Student: The target is an EVE domain-containing protein from Rhodobacterales, with this sequence: METKYWIGVVGAKHAVTGRTRGICAFSHGKEQAISKLAPGDRFAYYAPREGYRAGDAVQAFVATGTVGDGEPFEADFDGNPAWVRSATYELETRAPIRPLLEPLSFVTNPKNWGMAFRRSLFEISTDDFLLIETAMRDT

The starting design is a 71-residue minibinder: NTEDERDDFEDSLEDLIEAIAQFFEVRAKRRAAEAEGASEEEIEALEEEEEIFLEEIIQILIYILEYLLSQ

The two are predicted to dock like this:
């Protein structure tokens, strides 16, 4: 079994809801997004802000999780229907992005680093995921 | 894929509108704080927040331009 590692770009509140409910969702809850993940895959949530297009700036990784067994299903997510998978969450500390801009390989343009996070869901290397975990554990 | 890229682009257009609104809101708060003689610490915090939103606006604009030029 080959585990994949993902970044989901979400508001910080989304990560709290997901952790509280034991579910994960990506790209506004689209089925096509959650269908890319498989049981045992891991993910990190990056939050630009506290909410979706709302609230104070965060600019940090805010949670990691592991995709649970089972198929995608529809659930309520903060008052909106979403396609989700079950998930267990591990880390919930905030690791600011700026110290990570140079070591993260998926940040190919550090001057305009925000462009990497214009993608709502994308796969990353195992090494980049470990860097994020280390940063979150040190926080 | 092309559908995911279009969805992300449309999200970025909406994000740009919101970032511009937040930038001017924080700028107005900073200017009001300056006029009221607020502490240097409060003014510096507002300046930092203002810079965060300005940086976001610039990054979104660059992304939008690169997307449009690639079409």
């Amino acid at each position: 079994m080959e585990t994949k590692y993902w970044i989901g770009v979400v508001g910080a509140k989304h990560a709290v809801t997901g952790r509280t409910r034991g579910i994960c969702a990506f790209s506004h809850g689209k089925e096509q997004a959650i269908s890319k993940l498989a049981p045992g895959d891991r993910f990190a949530y990056y939050a630009p802000r506290e909410g979706y297009r709302a609230g104070d700036a965060v600019q940090a990784f805010v949670a990691t999780g592991t995709v649970g067994d089972g198929e995608p299903f529809e659930a309520d997510f903060d008052g909106n229907p979403a396609w989700v998978r079950s998930a267990t969450y591990e880390l919930e500390t905030r690791a600011p992005i700026r110290p990570l801009l140079e070591p993260l390989s998926f940040v190919t343009n550090p001057k305009n680093w925000g462009m990497a996070f214009r993608r709502s869901l994308f796969e990353i290397s195992t090494d980049d995921f470990l860097l994020i975990e280390t940063a979150m554990r040190d926080t | 894929n092309t559908e995911d890229e279009r969805d992300d682009f449309e999200d970025s257009l909406e994000d740009l509108i919101e970032a511009i609104a937040q930038f001017f809101e924080v700028r107005a708060k900073r200017r009001a704080a300056e006029a009221e003689g607020a502490s240097e610490e409060e003014i510096e915090a507002l300046e930092e927040e203002e810079e965060i939103f300005l940086e976001e606006i610039i990054q979104i604009l660059i992304y939008i331009l690169e997307y449009l030029l690639s079409q």

Where do they meet?

Tutor: Two binder helices lie against a largely basic surface. It includes the target's loop residues Arg49 and Arg53 and a stretch from Asn112 to Ser120 that contains Met115 and Arg118. The structures are computed, so every effect on binding is a prediction, not a measurement.

Student: What does changing the binder's phenylalanine 53 to tyrosine do?

Tutor: It is predicted to stabilize the complex. Phe53, in the second helix, rests against the target's Arg49. Tyrosine keeps that contact and adds a hydrogen bond to the same arginine, which probably explains the gain. The swap is carried forward.

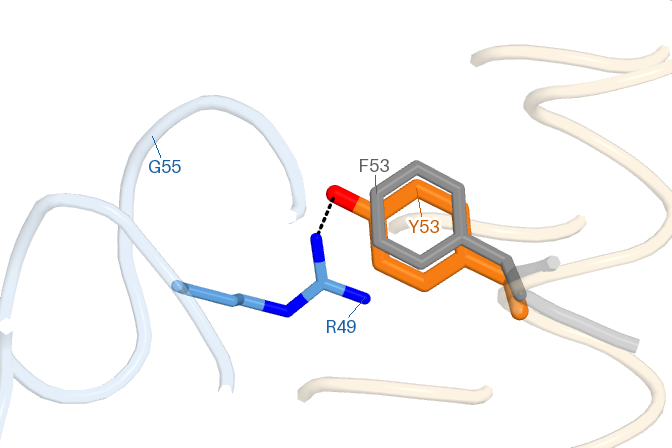
Phenylalanine 53 to tyrosine near target Arg49 and Gly55, with the old side chain gray, the new one orange and target residues blue. Dashes in these pictures mark polar contacts in a single prediction; the text follows the consensus of the predictions, so the two can differ.

Student: What about aspartate 4 to tyrosine together with aspartate 15 to glutamate?

Tutor: The pair scores far below the best design so far. In the first helix, Asp4 forms a salt bridge with the target's Lys36, and Asp15 with its Arg53 and Arg118. One swap removes a charge and the other extends its reach, but the variant has no reliable bound structure, and neither can be singled out.

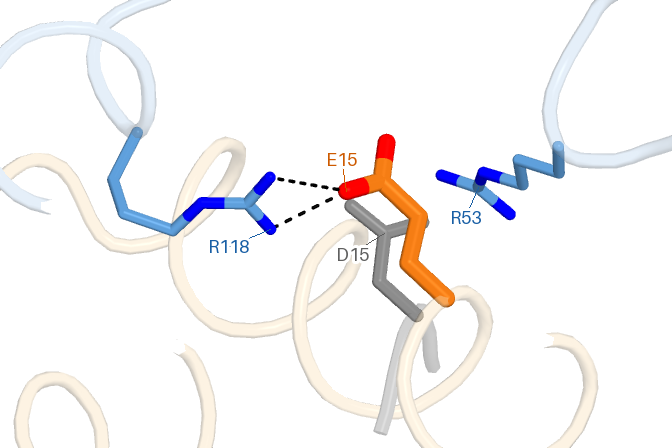
Aspartate 15 to glutamate, with target Arg53 and Arg118.

Student: And glutamate 3 to arginine?

Tutor: It scores about level. Both side chains only graze the target's Gln32, so this charge near the binder's tip seems to matter little. Glu3 stays.

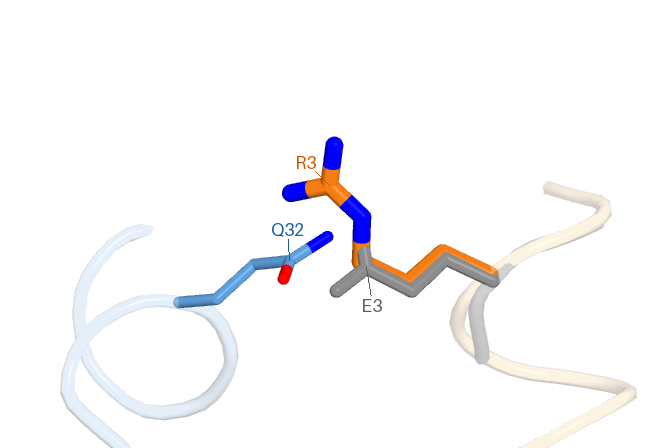
Glutamate 3 to arginine, with target Gln32.

Student: Suppose glutamate 18 goes to aspartate.

Tutor: The swap is computed to be neutral. In the best design so far, Glu18 of the first helix just brushes the target's Arg53, whereas Asp18 forms a salt bridge with target Arg49. That brings no evident gain, so Glu18 remains.

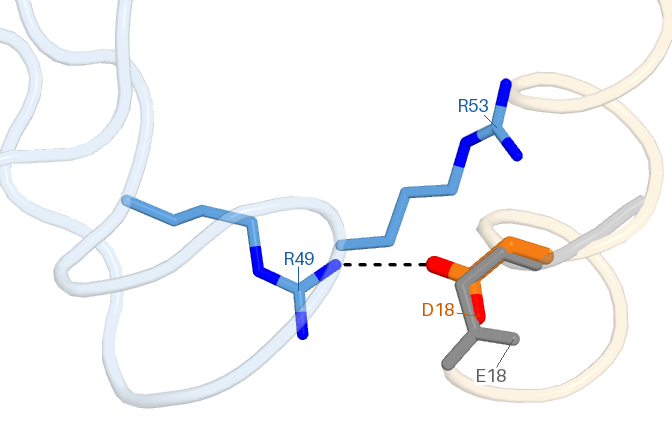
Glutamate 18 to aspartate, with target Arg49 and Arg53.

Student: How does glutamate 3 to phenylalanine fare?

Tutor: It is computed to be unfavorable. The ring finds no lasting partner where glutamate grazes the target's Gln32. Elsewhere, binder Asp11 settles against target His28, while binder Glu14 loses its salt bridge to target Arg53. Since arginine is tolerated, the trouble may be an exposed hydrophobic ring rather than the missing acid.

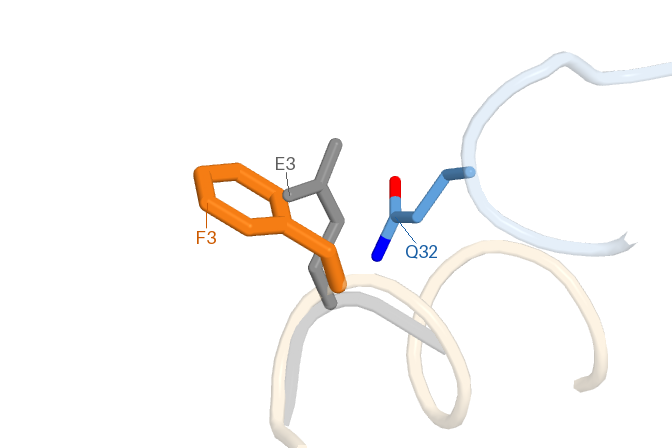
Glutamate 3 to phenylalanine, with target Gln32.

Student: What happens with tyrosine 63 to phenylalanine?

Tutor: The predicted stability is essentially unchanged. Either ring lies against the target's Arg118 from the second helix, so the hydroxyl appears dispensable here. Tyr63 is retained.

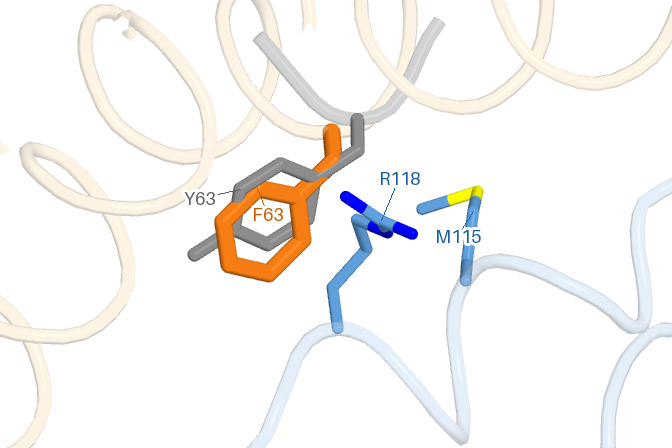
Tyrosine 63 to phenylalanine, with target Met115 and Arg118.

Student: And serine 12 to glutamate?

Tutor: That is predicted to destabilize the complex severely. Ser12, in the first helix, hydrogen-bonds to the target's Arg118, and with glutamate no dependable binding arrangement emerges. An acid might seem a natural partner for arginine, but this one may be too long, or too close to the binder's other acids.

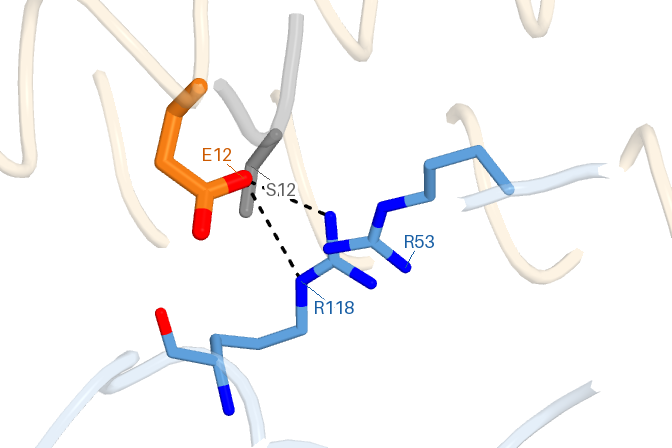
Serine 12 to glutamate, with target Arg53 and Arg118.

Student: What does alanine 45 to histidine do?

Tutor: It scores above the best design so far and is kept. Neither residue at this spot in the second helix makes steady contact with the target, so the contacts don't explain the gain.

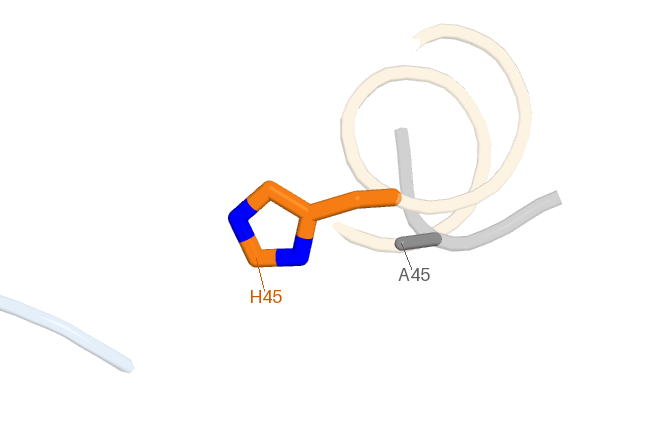
Alanine 45 to histidine, with no target residue close enough to draw.

Student: What if tyrosine 53 goes to histidine?

Tutor: That step is computed to be strongly unfavorable. Histidine still hydrogen-bonds to the target's Arg49, and binder Gln22 gains a bond to it too, but the packing against that arginine disappears. Phenylalanine and tyrosine both supply it, suggesting that the larger ring matters more than the hydrogen bond.

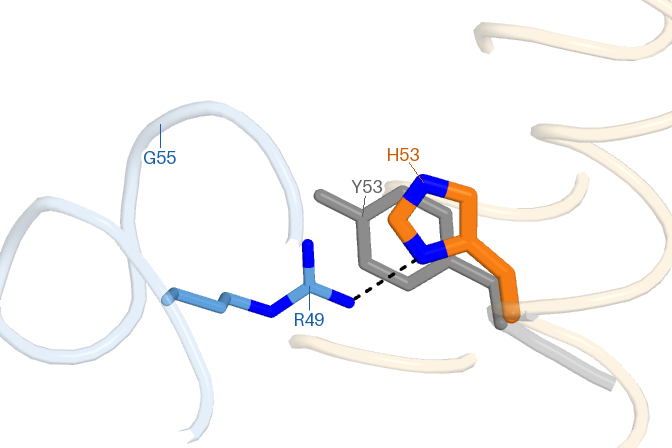
Tyrosine 53 to histidine, with target Arg49 and Gly55.

Student: How about glutamate 49 to glutamine with isoleucine 62 to leucine?

Tutor: Together they score about even with the best design so far. Both lie in the second helix. Gln49 replaces a like-charge encounter with the target's Asp56 by a hydrogen bond, and Leu62 adds target Asn112 to isoleucine's contact with Met115. Other contacts form, but binder Asp11 loses a backbone hydrogen bond to target Arg53. Gains and losses may cancel, and neither swap is adopted at this step.

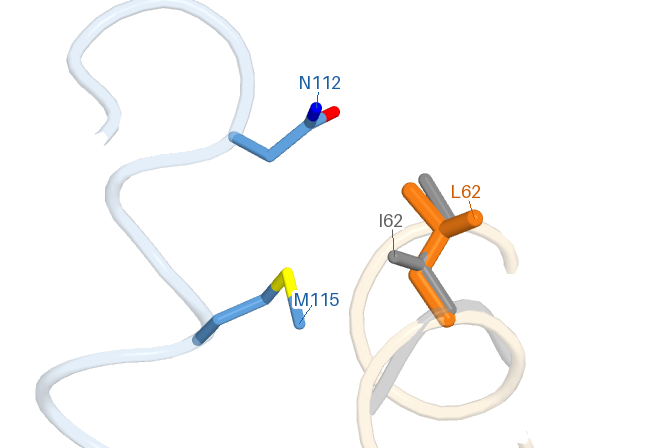
Isoleucine 62 to leucine, with target Asn112 and Met115.

Student: And tyrosine 63 to methionine?

Tutor: It scores far below the best design so far. Methionine contacts the target's Met115 instead of Arg118. Binder Glu56 gains a salt bridge to that arginine, but Ser12 loses its hydrogen bond to it, and binder Ile62 leaves target Met115. With phenylalanine tolerated, the likely need is a flat aromatic face against Arg118.

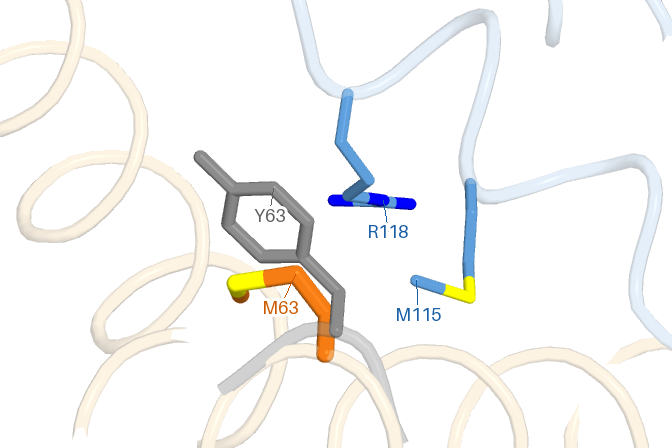
Tyrosine 63 to methionine, with target Met115 and Arg118.

Student: What about glutamate 49 to arginine plus glutamate 56 to isoleucine?

Tutor: The combination is predicted to destabilize the complex greatly. The binder's new Arg49 escapes the repulsion from target Asp56 but finds no steady partner. Ile56, also in the second helix, gives up glutamate's salt bridge to the target's Arg49 and gains nothing. Removing two acids beside a basic surface is plausibly costly, though their shares can't be separated.

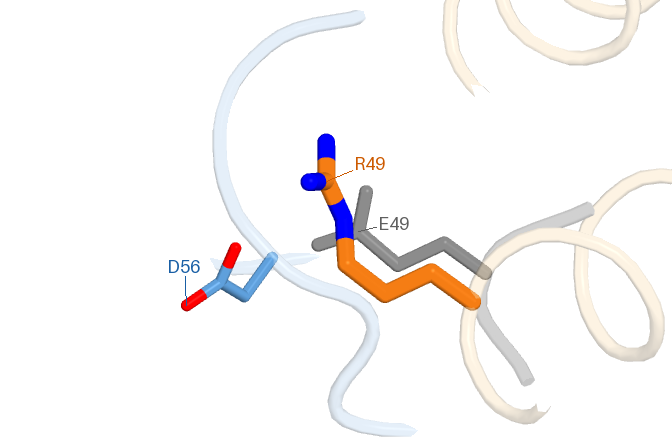
Binder glutamate 49 to arginine, with target Asp56.

Student: Suppose we pair glutamate 14 to lysine with glutamate 66 to glutamine.

Tutor: The computed effect is negligible. Lys14, in the first helix, loses the salt bridge to the target's Arg53 but still lies against it. Gln66, late in the second helix, touches target Met115 as glutamate does. Neither charge seems essential, and both glutamates stay.

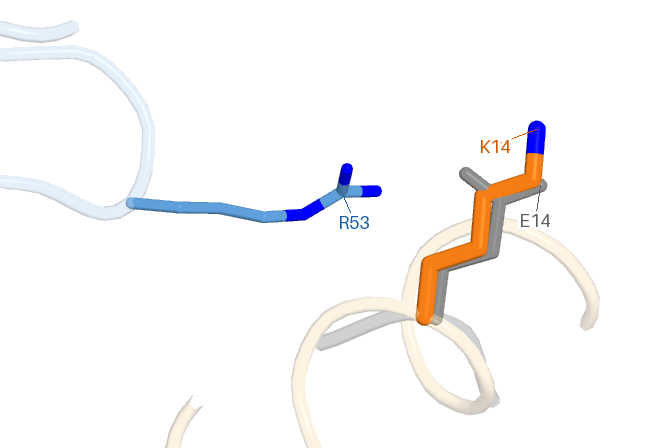
Glutamate 14 to lysine, with target Arg53.

Student: What does serine 12 to alanine do?

Tutor: It is computed to be unfavorable. Alanine can't make the hydrogen bond and hardly reaches the target's Arg118. The second helix also changes contacts: binder Gln59 and Tyr63 pick up target Met115, while Ile62 and Glu66 lose it. Taken with the glutamate result, this suggests position 12 needs something both small and polar.

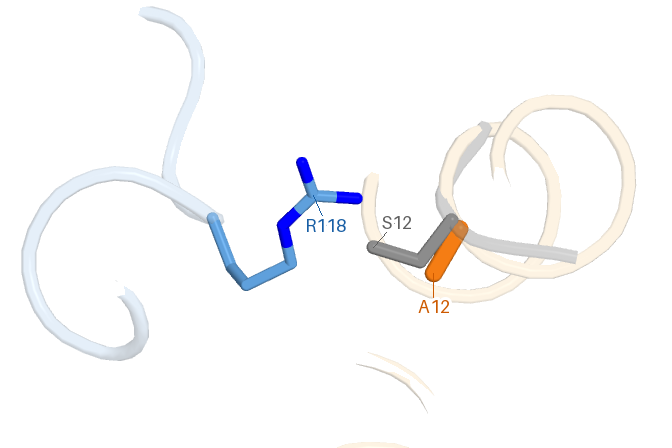
Serine 12 to alanine, with target Arg118.

Student: And aspartate 15 to tyrosine?

Tutor: A large destabilization is predicted. Tyrosine still lies against the target's Arg53, but the salt bridges to both Arg53 and Arg118 vanish, as does the bond from binder Ser12 to Arg118. New hydrogen bonds elsewhere don't compensate. One short acid serving two arginines appears hard to replace.

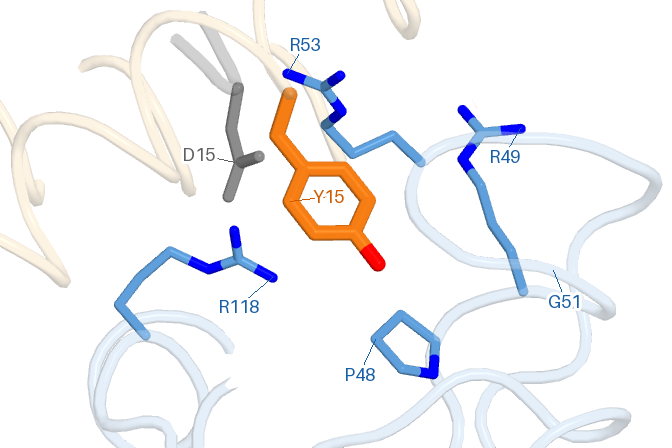
Aspartate 15 to tyrosine, with target Pro48, Arg49, Gly51, Arg53 and Arg118.

Student: How do glutamine 59 to asparagine and isoleucine 62 to leucine fare together?

Tutor: They are predicted to stabilize the complex, and both are carried forward. In the best design so far, binder Gln59 only skims target residues 112 to 115. The shorter Asn59 nestles against Asn112, Gly114 and Met115 and hydrogen-bonds to the backbone of the latter two. Leu62 again reaches Asn112 as well as Met115. In the first helix, Asp15 gains packing against target Arg118, while Asp11 and Glu14 each lose a contact with target Arg53. Asparagine's backbone bonds may help, but it never appears without the leucine, so the credit goes to the pair.

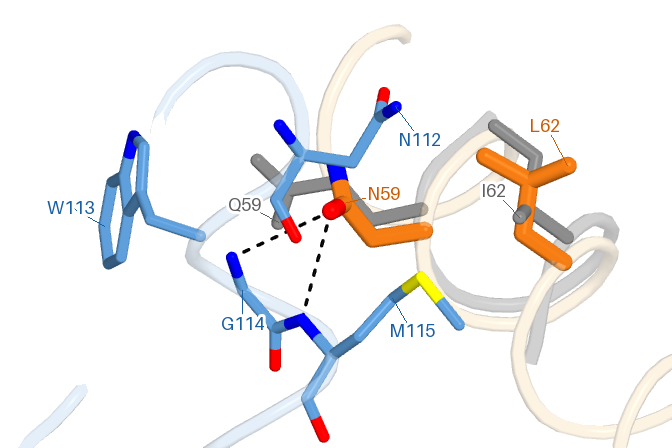
Glutamine 59 to asparagine and isoleucine 62 to leucine, with target Asn112, Trp113, Gly114 and Met115.

Student: What about glutamate 48 to arginine with tyrosine 63 to phenylalanine?

Tutor: This step scores on a par with the best design so far. Position 48, in the second helix, has no lasting target contact with either charge, and Phe63 keeps the ring against target Arg118. Binder Ile52 gains a contact with the target's Gln59, without apparent benefit. Neither swap is kept.

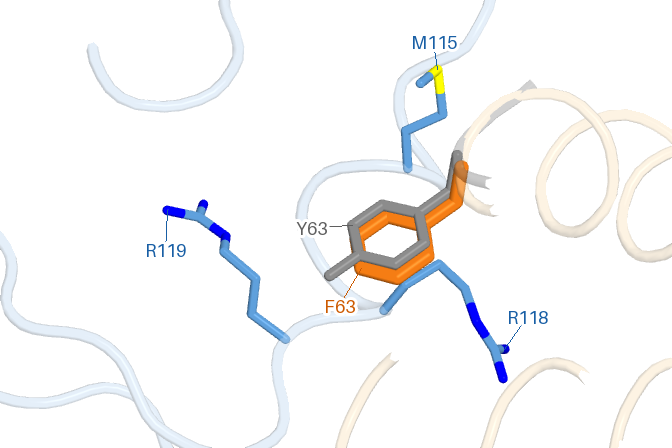
Tyrosine 63 to phenylalanine, with target Met115, Arg118 and Arg119.

Student: Which design comes out best overall?

Tutor: The one carrying phenylalanine 53 to tyrosine, alanine 45 to histidine, glutamine 59 to asparagine and isoleucine 62 to leucine. It scores far above the start, and its interface is predicted with confidence. Its sequence is: NTEDERDDFEDSLEDLIEAIAQFFEVRAKRRAAEAEGASEEEIEHLEEEEEIYLEEIINILLYILEYLLSQ

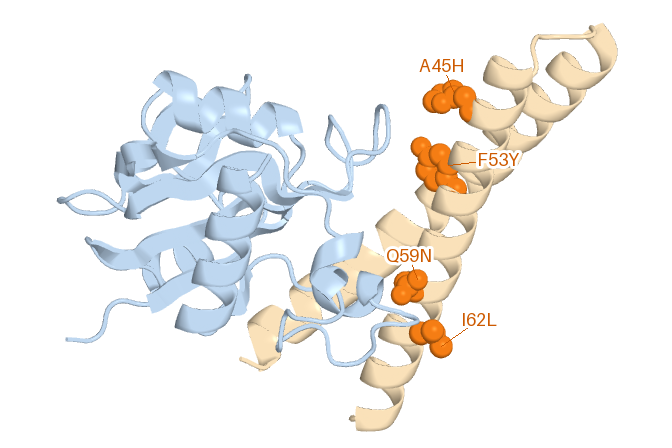
The whole final complex, with the target pale blue, the binder pale orange and side chains that differ from the start as orange spheres.

Student: So what does this target want from a binder?

Tutor: The predictions favor surrounding its arginines with well-placed acids and rings. On the binder's first helix, that means Asp15 between target Arg53 and Arg118, and a small hydrogen-bonding Ser12 beside Arg118. Binder Asp4 and Asp7 pair with target Lys36 and Lys30, and Asp8 and Asp11 bond to target Ser120 and His28, though none is tested alone.

On the second helix, the predictions favor Tyr53 against target Arg49, and tyrosine or phenylalanine at 63 against target Arg118. Binder Glu55 and Glu56 form salt bridges with target Arg98 and Arg49, while Asn59 and Leu62 together fit the stretch from target Asn112 to Met115. His45 is favored for reasons the contacts leave open.

Charge looks negotiable at binder positions 3, 14, 48 and 66. The predictions argue against tyrosine at 15, glutamate or alanine at 12, histidine at 53, methionine at 63 and phenylalanine at 3. They also disfavor combining Tyr4 with Glu15, or binder Arg49 with Ile56. A new salt bridge or hydrogen bond is not enough in itself, especially when existing contacts with the target's arginines are lost.